# Design review: a minibinder against a Vespidae J domain-containing protein

The target is a J domain-containing protein from the wasp family Vespidae, and the sequence used here may be a single domain of it. The site combines a helical face, rich in aromatic and basic side chains, with a neighbouring stretch that carries the His-Pro-Asp motif typical of J domains.

Target sequence: MDIYDYYNKLGCSMDSSYEDIKHAYYHRARQLHPDKTIGTEENTKEFQLLAEAWSILKDPDLRKKYDTECKQAELESNNIIVHATVHSHELQATNKKDVLSFPCRCGNYYKIDKEILEEKNCSIYVTCEEFVVEVLK

Starting design, a helical minibinder of 69 residues: SREEEARRALEEMRRLLAELREVMAAEDPDRAKKARAIMDEFFNYFDLLDDDNDEAEALFDEFIAALQQ

This is the structural model for those sequences.
């Protein structure tokens, strides 16, 4: 199963705004060639996948759920090794009001969005380039 | 007026959707070419409407569904 497949189908990313996703959907729909695909199983599947992606990503609640599931699946499928466990109160403020950080052994910082931390009732995985930390609530 | 222009665009989109459904139901060797022309015109009217026009978005979804036949 391709993680983040809905974004790939639309040709956008998880960082895209709602408007960017909407315009990507409309743009992608125009690129489908009716003369090559009408009446074929591939044509039906391609349009169905496009509409499915849009139905999920256009709804902010469904999108958040999808993004969360994809991030977790990505970490699980990569045989994640947790390099440290930290409590949320150990996270450091940054110059960006909505972002918290924690130093990584590599010399960089783990960064997490405050909104994601506040929305979850369970632990979350946060990565820097090569290392993963589990943040406990 | 802007409301009048939007109403006319929506009427054209409804007509084009009905035309597409007829073309897709016909066993015509030019079906794909005709569908392409209808699709291009449909999208041009769609582009005239505000990004938050609910009827336009519903018509777009129906149009995509009709192409899947």
């Amino acid at each position: 199963m391709d993680i983040y497949d809905y974004y790939n189908k639309l040709g956008c990313s998880m960082d895209s705004s709602y408007e960017d996703i909407k315009h990507a959907y409309y743009h992608r729909a125009r690129q489908l060639h009716p003369d090559k695909t009408i009446g074929t199983e591939e044509n039906t599947k391609e349009f169905q996948l496009l509409a499915e992606a849009w139905s999920i990503l256009k709804d902010p609640d469904l999108r958040k759920k999808y993004d969360t599931e994809c991030k977790q699946a990505e970490l699980e499928s990569n045989n994640i090794i947790v390099h440290a466990t930290v409590h949320s109160h150990e996270l450091q403020a940054t110059n960006k009001k909505d972002v918290l950080s924690f130093p990584c052994r590599c010399g960089n910082y783990y960064k997490i969005d405050k909104e994601i931390l506040e929305e979850k009732n369970c632990s979350i995985y946060v990565t820097c380039e090569e290392f993963v930390v589990e943040v406990l609530k | 007026s802007r409301e009048e222009e939007a109403r006319r665009a929506l009427e054209e989109m409804r007509r084009l959707l009905a035309e597409l459904r007829e073309v897709m139901a016909a066993e015509d060797p030019d079906r794909a070419k005709k569908a392409r022309a209808i699709m291009d015109e449909f999208f041009n009217y769609f582009d005239l409407l505000d990004d938050d026009n609910d009827e336009a978005e519903a018509l777009f979804d129906e149009f995509i569904a009709a192409l899947q036949q």

All structures and binding outcomes described here are computational predictions, and none has been measured.

At the start, the binder's second helix runs past target Tyr26, Arg30, Pro34, Asp35 and Ile38, while its third helix meets target Lys22, Tyr25, Tyr26, Ala29 and Phe47. Each variant is made from the best design so far, called the current lead, and is compared with it. Swaps always refer to binder positions.

## Variant 1: A32R

A32R, in the second helix, is predicted to be neutral. Binder Ala32 rests against target Asp35, whereas the much longer arginine only grazes target Gly39. The binder also shifts on the site: its Arg36 and Met39 take over from Met24 at target Ile38, its Phe46 replaces Phe43 at target Arg30, and its Asp51 loses a backbone hydrogen bond to target Lys22. These gains and losses may roughly cancel. The starting design remains the current lead.

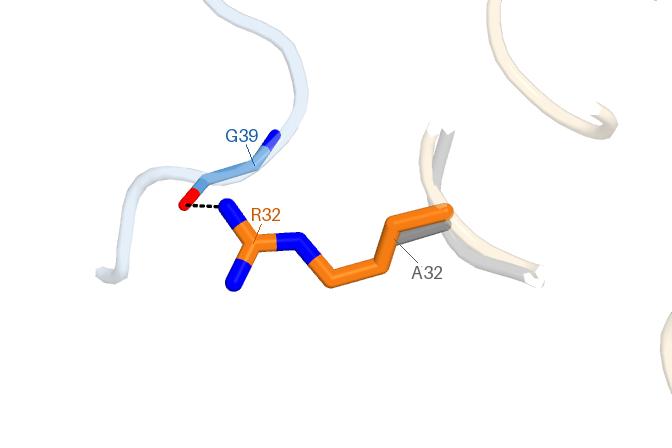
A32R near target Gly39, with the old binder laid onto the new pose, the old side chain in gray, the new one in orange and the target in blue. Each close-up shows one of several predicted models, with close polar atoms joined by dashes; the discussion ignores those that don't recur across predictions.

## Variant 2: R31F/D47Q

With R31F/D47Q, both in the second helix, predicted binding is unchanged. Binder Arg31 lies against target Ile38, but phenylalanine finds no steady partner. Binder Asp47 gives up its salt bridge with target Arg30, and the uncharged glutamine instead hydrogen-bonds to that residue's backbone and touches target His33. The pose moves, bringing binder Asp40 close to the like charge of target Asp35. The salt bridge appears replaceable, at least in this rearranged interface. Neither swap is kept.

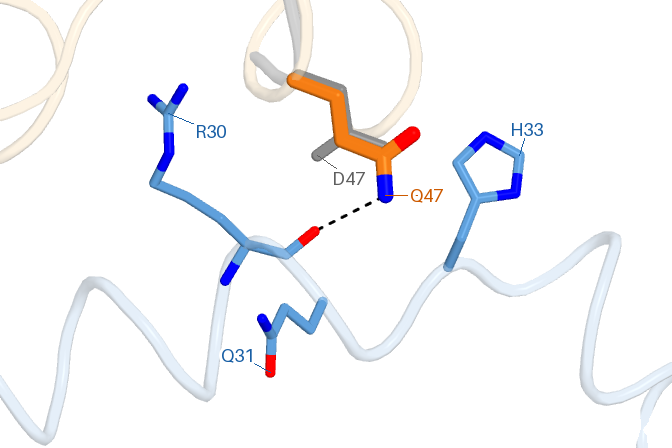
D47Q with target Arg30, Gln31 and His33, the old binder laid onto the new pose.

## Variant 3: F60Y/L67A

The third-helix pair F60Y/L67A leaves predicted affinity about the same. Tyrosine at binder position 60 sits against target Tyr25, Tyr26 and Ala29 just as phenylalanine does, which suggests there is room for the hydroxyl. Shortening binder Leu67 removes its contact with target Phe47 and leaves only a faint touch on target Ile38. As the pose shifts, binder Asp51 trades its bond to target Lys22 for a salt bridge with target Arg30. The pair is not carried forward.

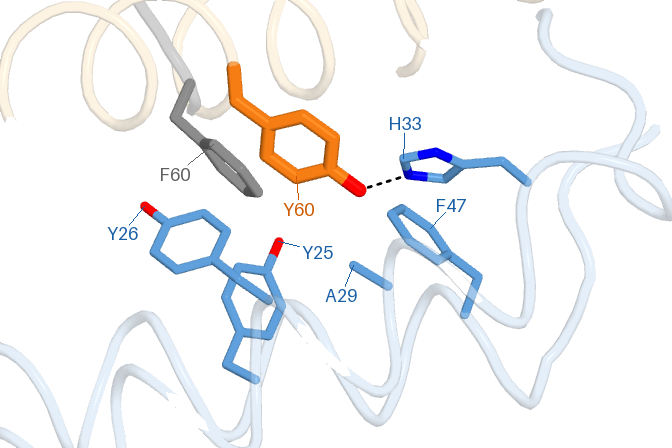
F60Y among target Tyr25, Tyr26, Ala29, His33 and Phe47.

## Variant 4: R36G

R36G, in the second helix, is predicted to improve binding greatly. Binder Arg36 leans on target Pro34, while glycine makes a backbone hydrogen bond to target His33. Further away, binder Gln68 gains contact with target Gln48. Glycine usually costs a helix some stability, but removing the long, charged side chain plausibly lets the main chain settle against the His-Pro-Asp motif. This variant becomes the current lead.

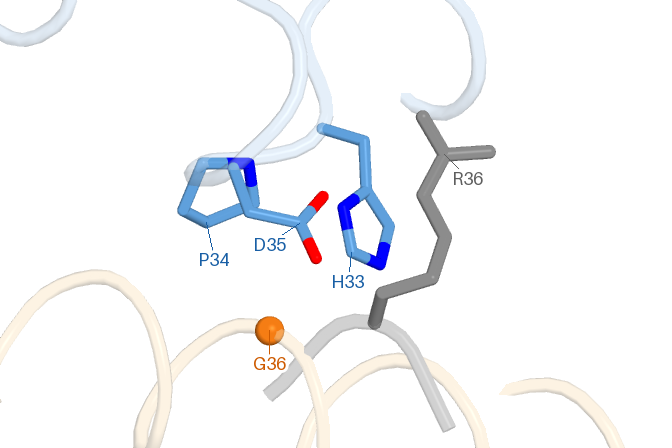
R36G beside target His33, Pro34 and Asp35.

## Variant 5: A32R

On the lead carrying Gly36, A32R makes no appreciable difference to predicted binding. Binder Ala32 now only brushes target Pro34 and Asp35, and arginine reaches further to lie along target Ile38 and hydrogen-bond to target Thr44. Binder Lys33 and Leu67 also pick up target Asp35 and Pro34, respectively. The added contacts do not explain the flat result, and the swap is dropped.

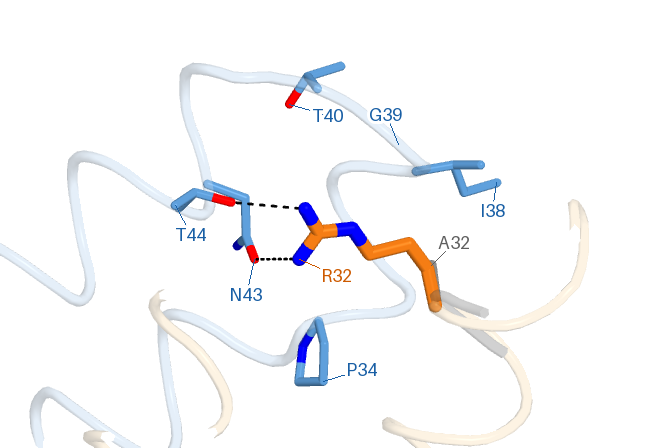
A32R with target Pro34, Ile38, Gly39, Thr40, Asn43 and Thr44.

## Variant 6: G36R/M39F

G36R/M39F gives a poorer predicted binder. Arginine, back at binder position 36, touches target His33 and Asp35 but lacks glycine's backbone hydrogen bond to His33. One helical turn along, binder Met39 lies against target His33 and Pro34, whereas the stiffer phenylalanine contacts target Arg30, His33 and Phe47. Losing the backbone bond is a likely contributor, given variant 4, but M39F is not tested alone. The current lead keeps Gly36 and Met39.

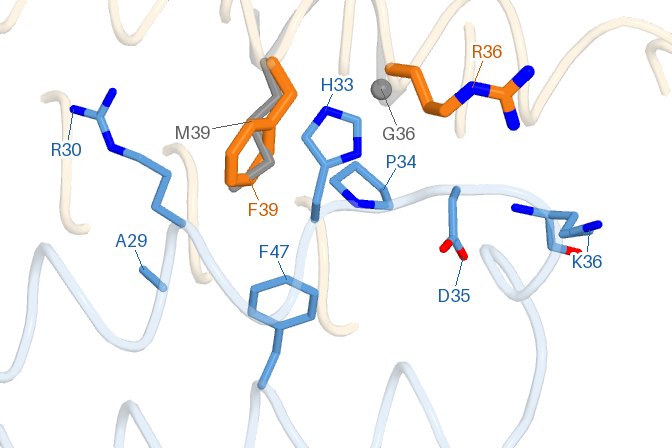
M39F and G36R with target residues including Arg30, His33, Pro34, Asp35 and Phe47.

## Variant 7: F60M

Predicted binding is reduced by F60M in the third helix. The ring of binder Phe60 spans target Tyr25, Tyr26 and Ala29, and methionine retains only Tyr26. Binder Ile64 takes up target Tyr25 and Ala29 but leaves target Phe47. A slim, flexible chain seems unable to cover this patch as a broad aromatic ring does, which also fits the contacts kept by tyrosine in variant 3. Phe60 stays.

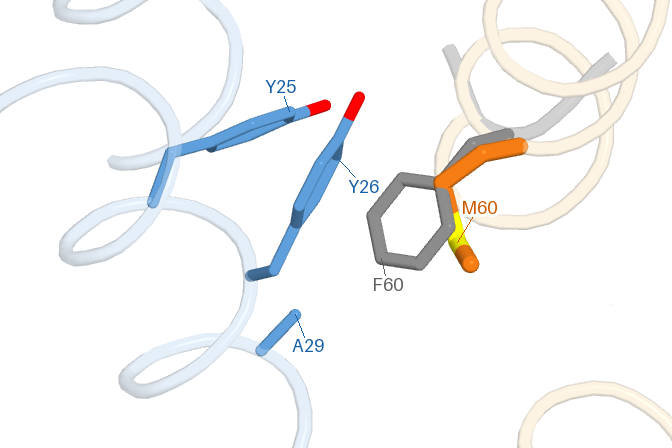
F60M facing target Tyr25, Tyr26 and Ala29.

## Variant 8: Q68A

Q68A, near the end of the third helix, is predicted to be beneficial. Alanine keeps the contacts that binder Gln68 makes with target Phe47 and Gln48, and adds a backbone hydrogen bond to Gln48. Binder Ile64 also gains contact with target Tyr25. A small, helix-favoring side chain probably lets this end of the binder sit more snugly. The current lead now carries R36G/Q68A.

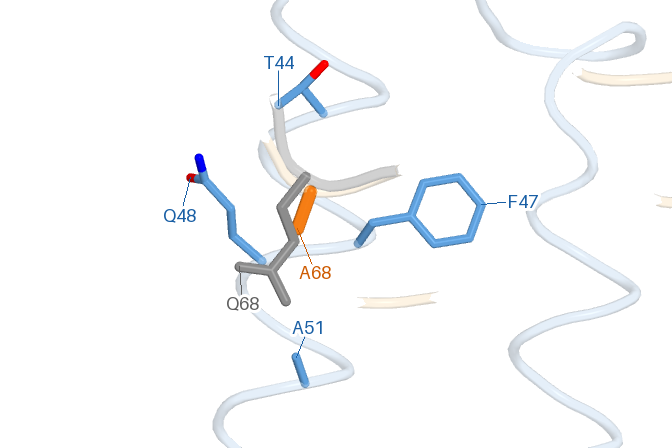
Q68A next to target Thr44, Phe47, Gln48 and Ala51.

## Variant 9: F43R

Predicted affinity is much lower with F43R, in the second helix. Binder Phe43 lies against target Arg30. Arginine keeps that contact and even hydrogen-bonds to the Arg30 backbone, but it places one positive charge beside another. Binder Met39 and Asp40 lose packing against target His33, and binder Ile64 leaves target Tyr25. Repulsion and looser packing may outweigh a new salt bridge between binder Asp52 and target Lys22. The swap is discarded.

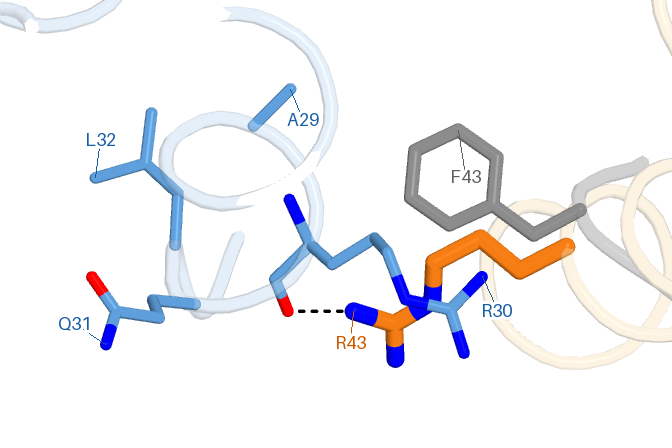
F43R with target Ala29, Arg30, Gln31 and Leu32.

## Variant 10: G36Y/M39V

The second-helix pair G36Y/M39V is predicted to be neutral. Binder Tyr36 preserves the backbone hydrogen bond to target His33 and adds packing against His33 and Pro34. Valine at binder position 39 stays on target His33 but exchanges methionine's contacts with target Pro34 and Phe47 for Ile38. Binder Asp40 loses its hydrogen bond to target His33. Position 36 can therefore hold a large residue, at least alongside Val39, so the backbone bond may matter more than small size. The lead is unchanged.

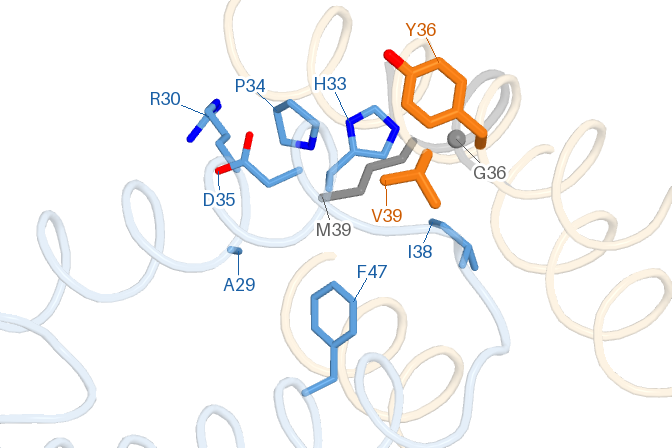
M39V and G36Y with target residues including His33, Pro34, Ile38 and Phe47.

## Variant 11: A32R

Added to the R36G/Q68A lead, A32R leaves predicted binding unchanged. Binder Ala32 touches target Ile38 in this background, and arginine moves to the adjacent Thr37, while binder Asp40 loses packing against target His33. The charged group gains no hydrogen bond or salt bridge with the target, so the swap looks like an even trade. It is not retained.

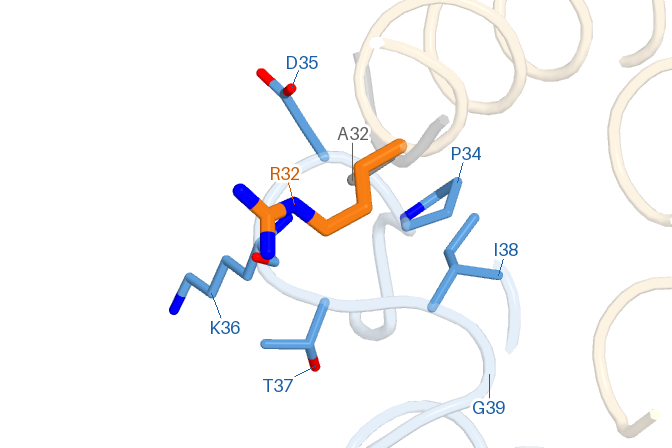
A32R alongside the target stretch from Pro34 to Gly39.

## Variant 12: R31K/D51N

R31K/D51N is neither a better nor a poorer predicted binder. Binder Arg31 only skims target Gly39 here, and lysine makes no lasting contact. In the loop after the second helix, binder Asp51 has a backbone hydrogen bond to target Lys22, which fades to a marginal contact with asparagine. Both swaps are conservative in shape, and the interactions they remove seem to contribute little. Neither goes forward.

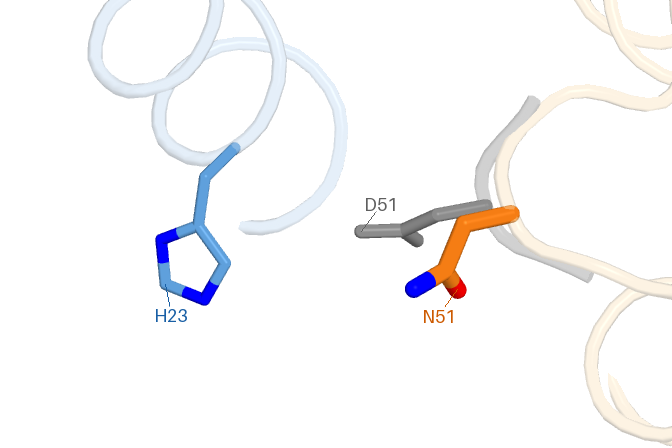
D51N shown with target His23.

## Variant 13: A32R/A35I

Predicted affinity is higher with A32R/A35I, a turn apart on the second helix. Where binder Ala32 touches target Ile38, arginine now lies against target Pro34 and hydrogen-bonds to the backbone of Pro34 and Thr37. Exposed backbone carbonyls are good partners for its guanidinium group. Binder Ile35, despite its size, makes less contact with target Pro34 than Ala35 does.

Because A32R alone is neutral on the same lead, the gain depends on including A35I. Isoleucine may steer the arginine into place, although an independent effect cannot be excluded without A35I alone. Both swaps join the current lead.

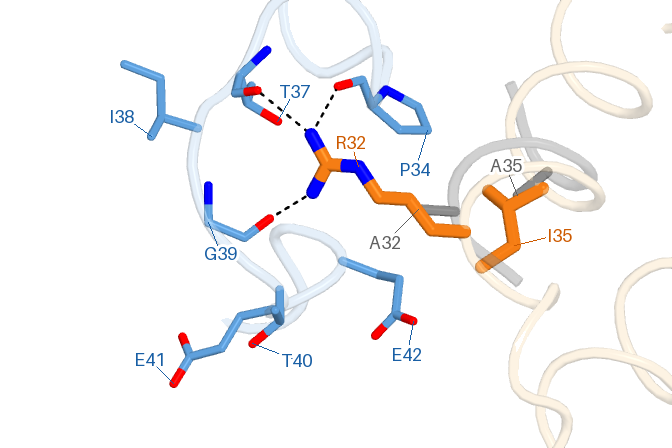
A32R and A35I with target Pro34 and the loop from Thr37 to Glu42.

## Variant 14: F43N

F43N is predicted to have little effect on binding. Binder Phe43 contacts target Ala29 and Arg30 in the current lead, and the smaller, polar asparagine keeps only Arg30. The ring thus seems dispensable. This points to arginine's charge or length as the problem in variant 9, although that swap is made on an earlier lead. Phe43 is kept.

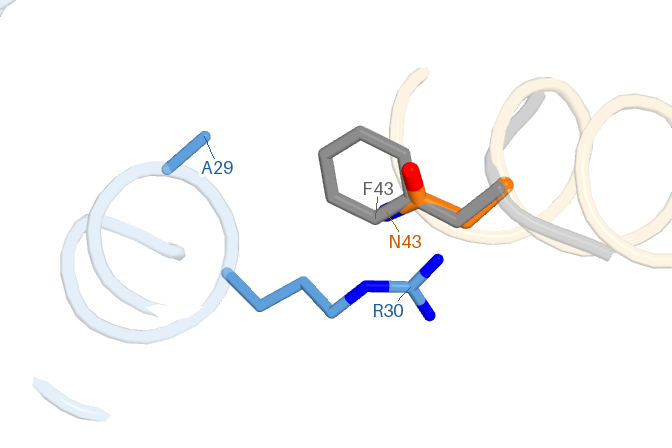
F43N beside target Ala29 and Arg30.

## Variant 15: F46H

With F46H, late in the second helix, predicted affinity holds steady. Histidine rests on target Tyr26 as binder Phe46 does, so a smaller, more polar ring appears sufficient. Elsewhere, binder Glu57 loses its salt bridge with target Lys22 and hydrogen-bonds to target Tyr18, while binder Asp51 gains a hydrogen bond to target His23. These polar exchanges may balance out. The swap is not adopted.

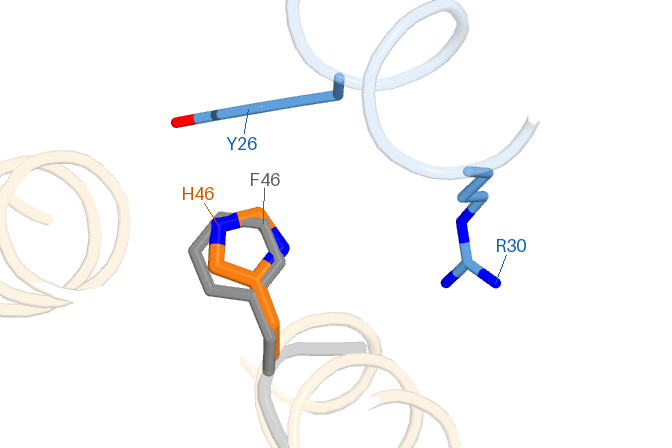
F46H near target Tyr26 and Arg30.

## Variant 16: R31A

R31A is a neutral swap in the predictions. In the current lead, binder Arg31 forms a salt bridge with target Glu42, whereas alanine has no stable contact with the target. An ion pair on a loop often contributes little because water competes for both charges, which may be the case here. The lead retains Arg31.

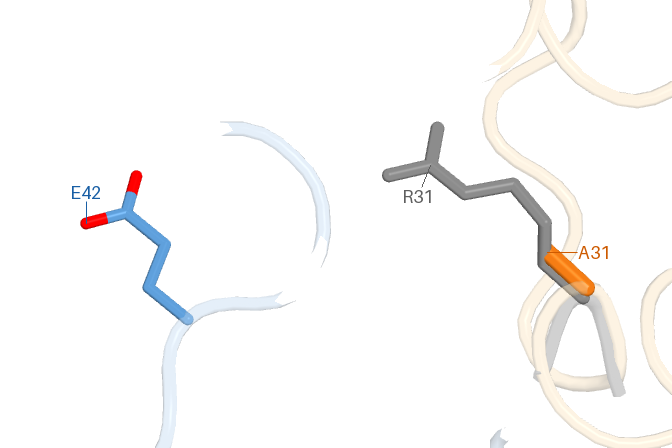
R31A shown with target Glu42.

## Variant 17: F43Y

Predicted binding is about the same after F43Y. Like binder Phe43, tyrosine lies along target Arg30, but it replaces the nonpolar contact with target Ala29 by a hydrogen bond to that residue's backbone. The bond may only repay the cost of taking the hydroxyl out of water. The current lead stands.

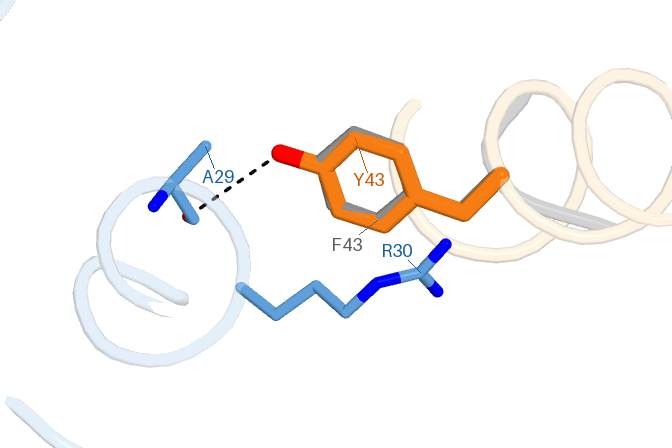
F43Y with target Ala29 and Arg30.

## Variant 18: F43L

F43L is predicted neither to improve nor to impair binding. Leucine keeps binder Phe43's contact with target Arg30 and gives up Ala29. Binder Arg31 and Arg32 gain packing against target Glu42 and Thr40, respectively, while binder Met39 leaves target Pro34 and binder Asp40 nears the like-charged target Asp35. An uncharged side chain again seems to be enough at position 43. The swap is not kept.

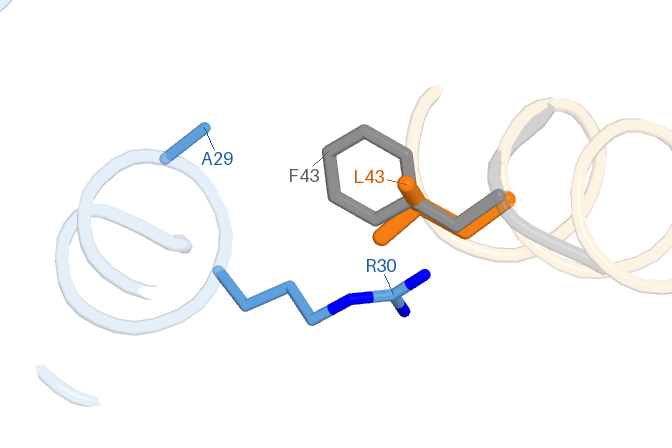
F43L next to target Ala29 and Arg30.

## The final design

The best design overall is variant 13, which carries A32R/A35I/R36G/Q68A. It is a far better predicted binder than the starting design, and its interface is modelled with confidence.

Final sequence: SREEEARRALEEMRRLLAELREVMAAEDPDRRKKIGAIMDEFFNYFDLLDDDNDEAEALFDEFIAALAQ

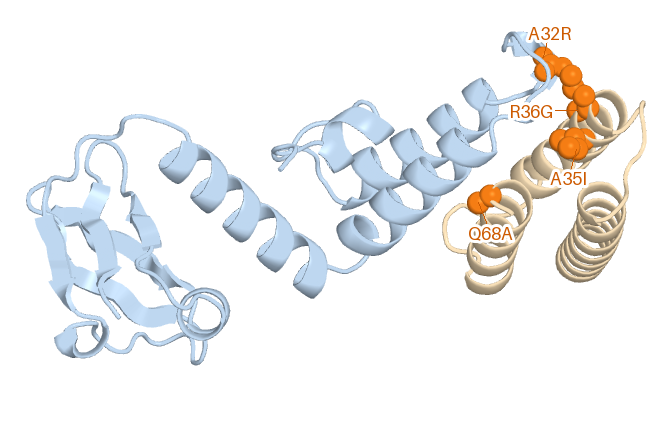
The whole final complex, with the target in pale blue, the binder in pale orange and the side chains that differ from the start as orange spheres.

## What this target wants from a binder

The predictions favor a binder whose main chain can hydrogen-bond to target His33 and Gln48. Glycine at binder position 36 and alanine at 68 allow this, and tyrosine at 36 is tolerated together with Val39. Binder Met39 and Asp40 complete the contacts around target His33. Arginine at binder position 32 engages the backbone of target Pro34 and Thr37, but brings a predicted gain only when paired with Ile35.

On the target's helical face, the predictions favor an aromatic ring at binder position 60 across Tyr25, Tyr26 and Ala29, with nonpolar binder Ile64 and Leu67 against target Phe47. Acidic binder residues Asp47, Glu57 and Asp61 pair with target Arg30, Lys22 and Lys58, respectively. The Asp47 and Glu57 bridges appear exchangeable for other polar contacts, and positions 61 and 64 are untested.

Binder position 31 is permissive, 46 accepts phenylalanine or histidine, and 43 accepts every uncharged residue tried. The predictions argue against arginine at 43, beside target Arg30, against arginine at 36, and against replacing the ring at 60 with methionine.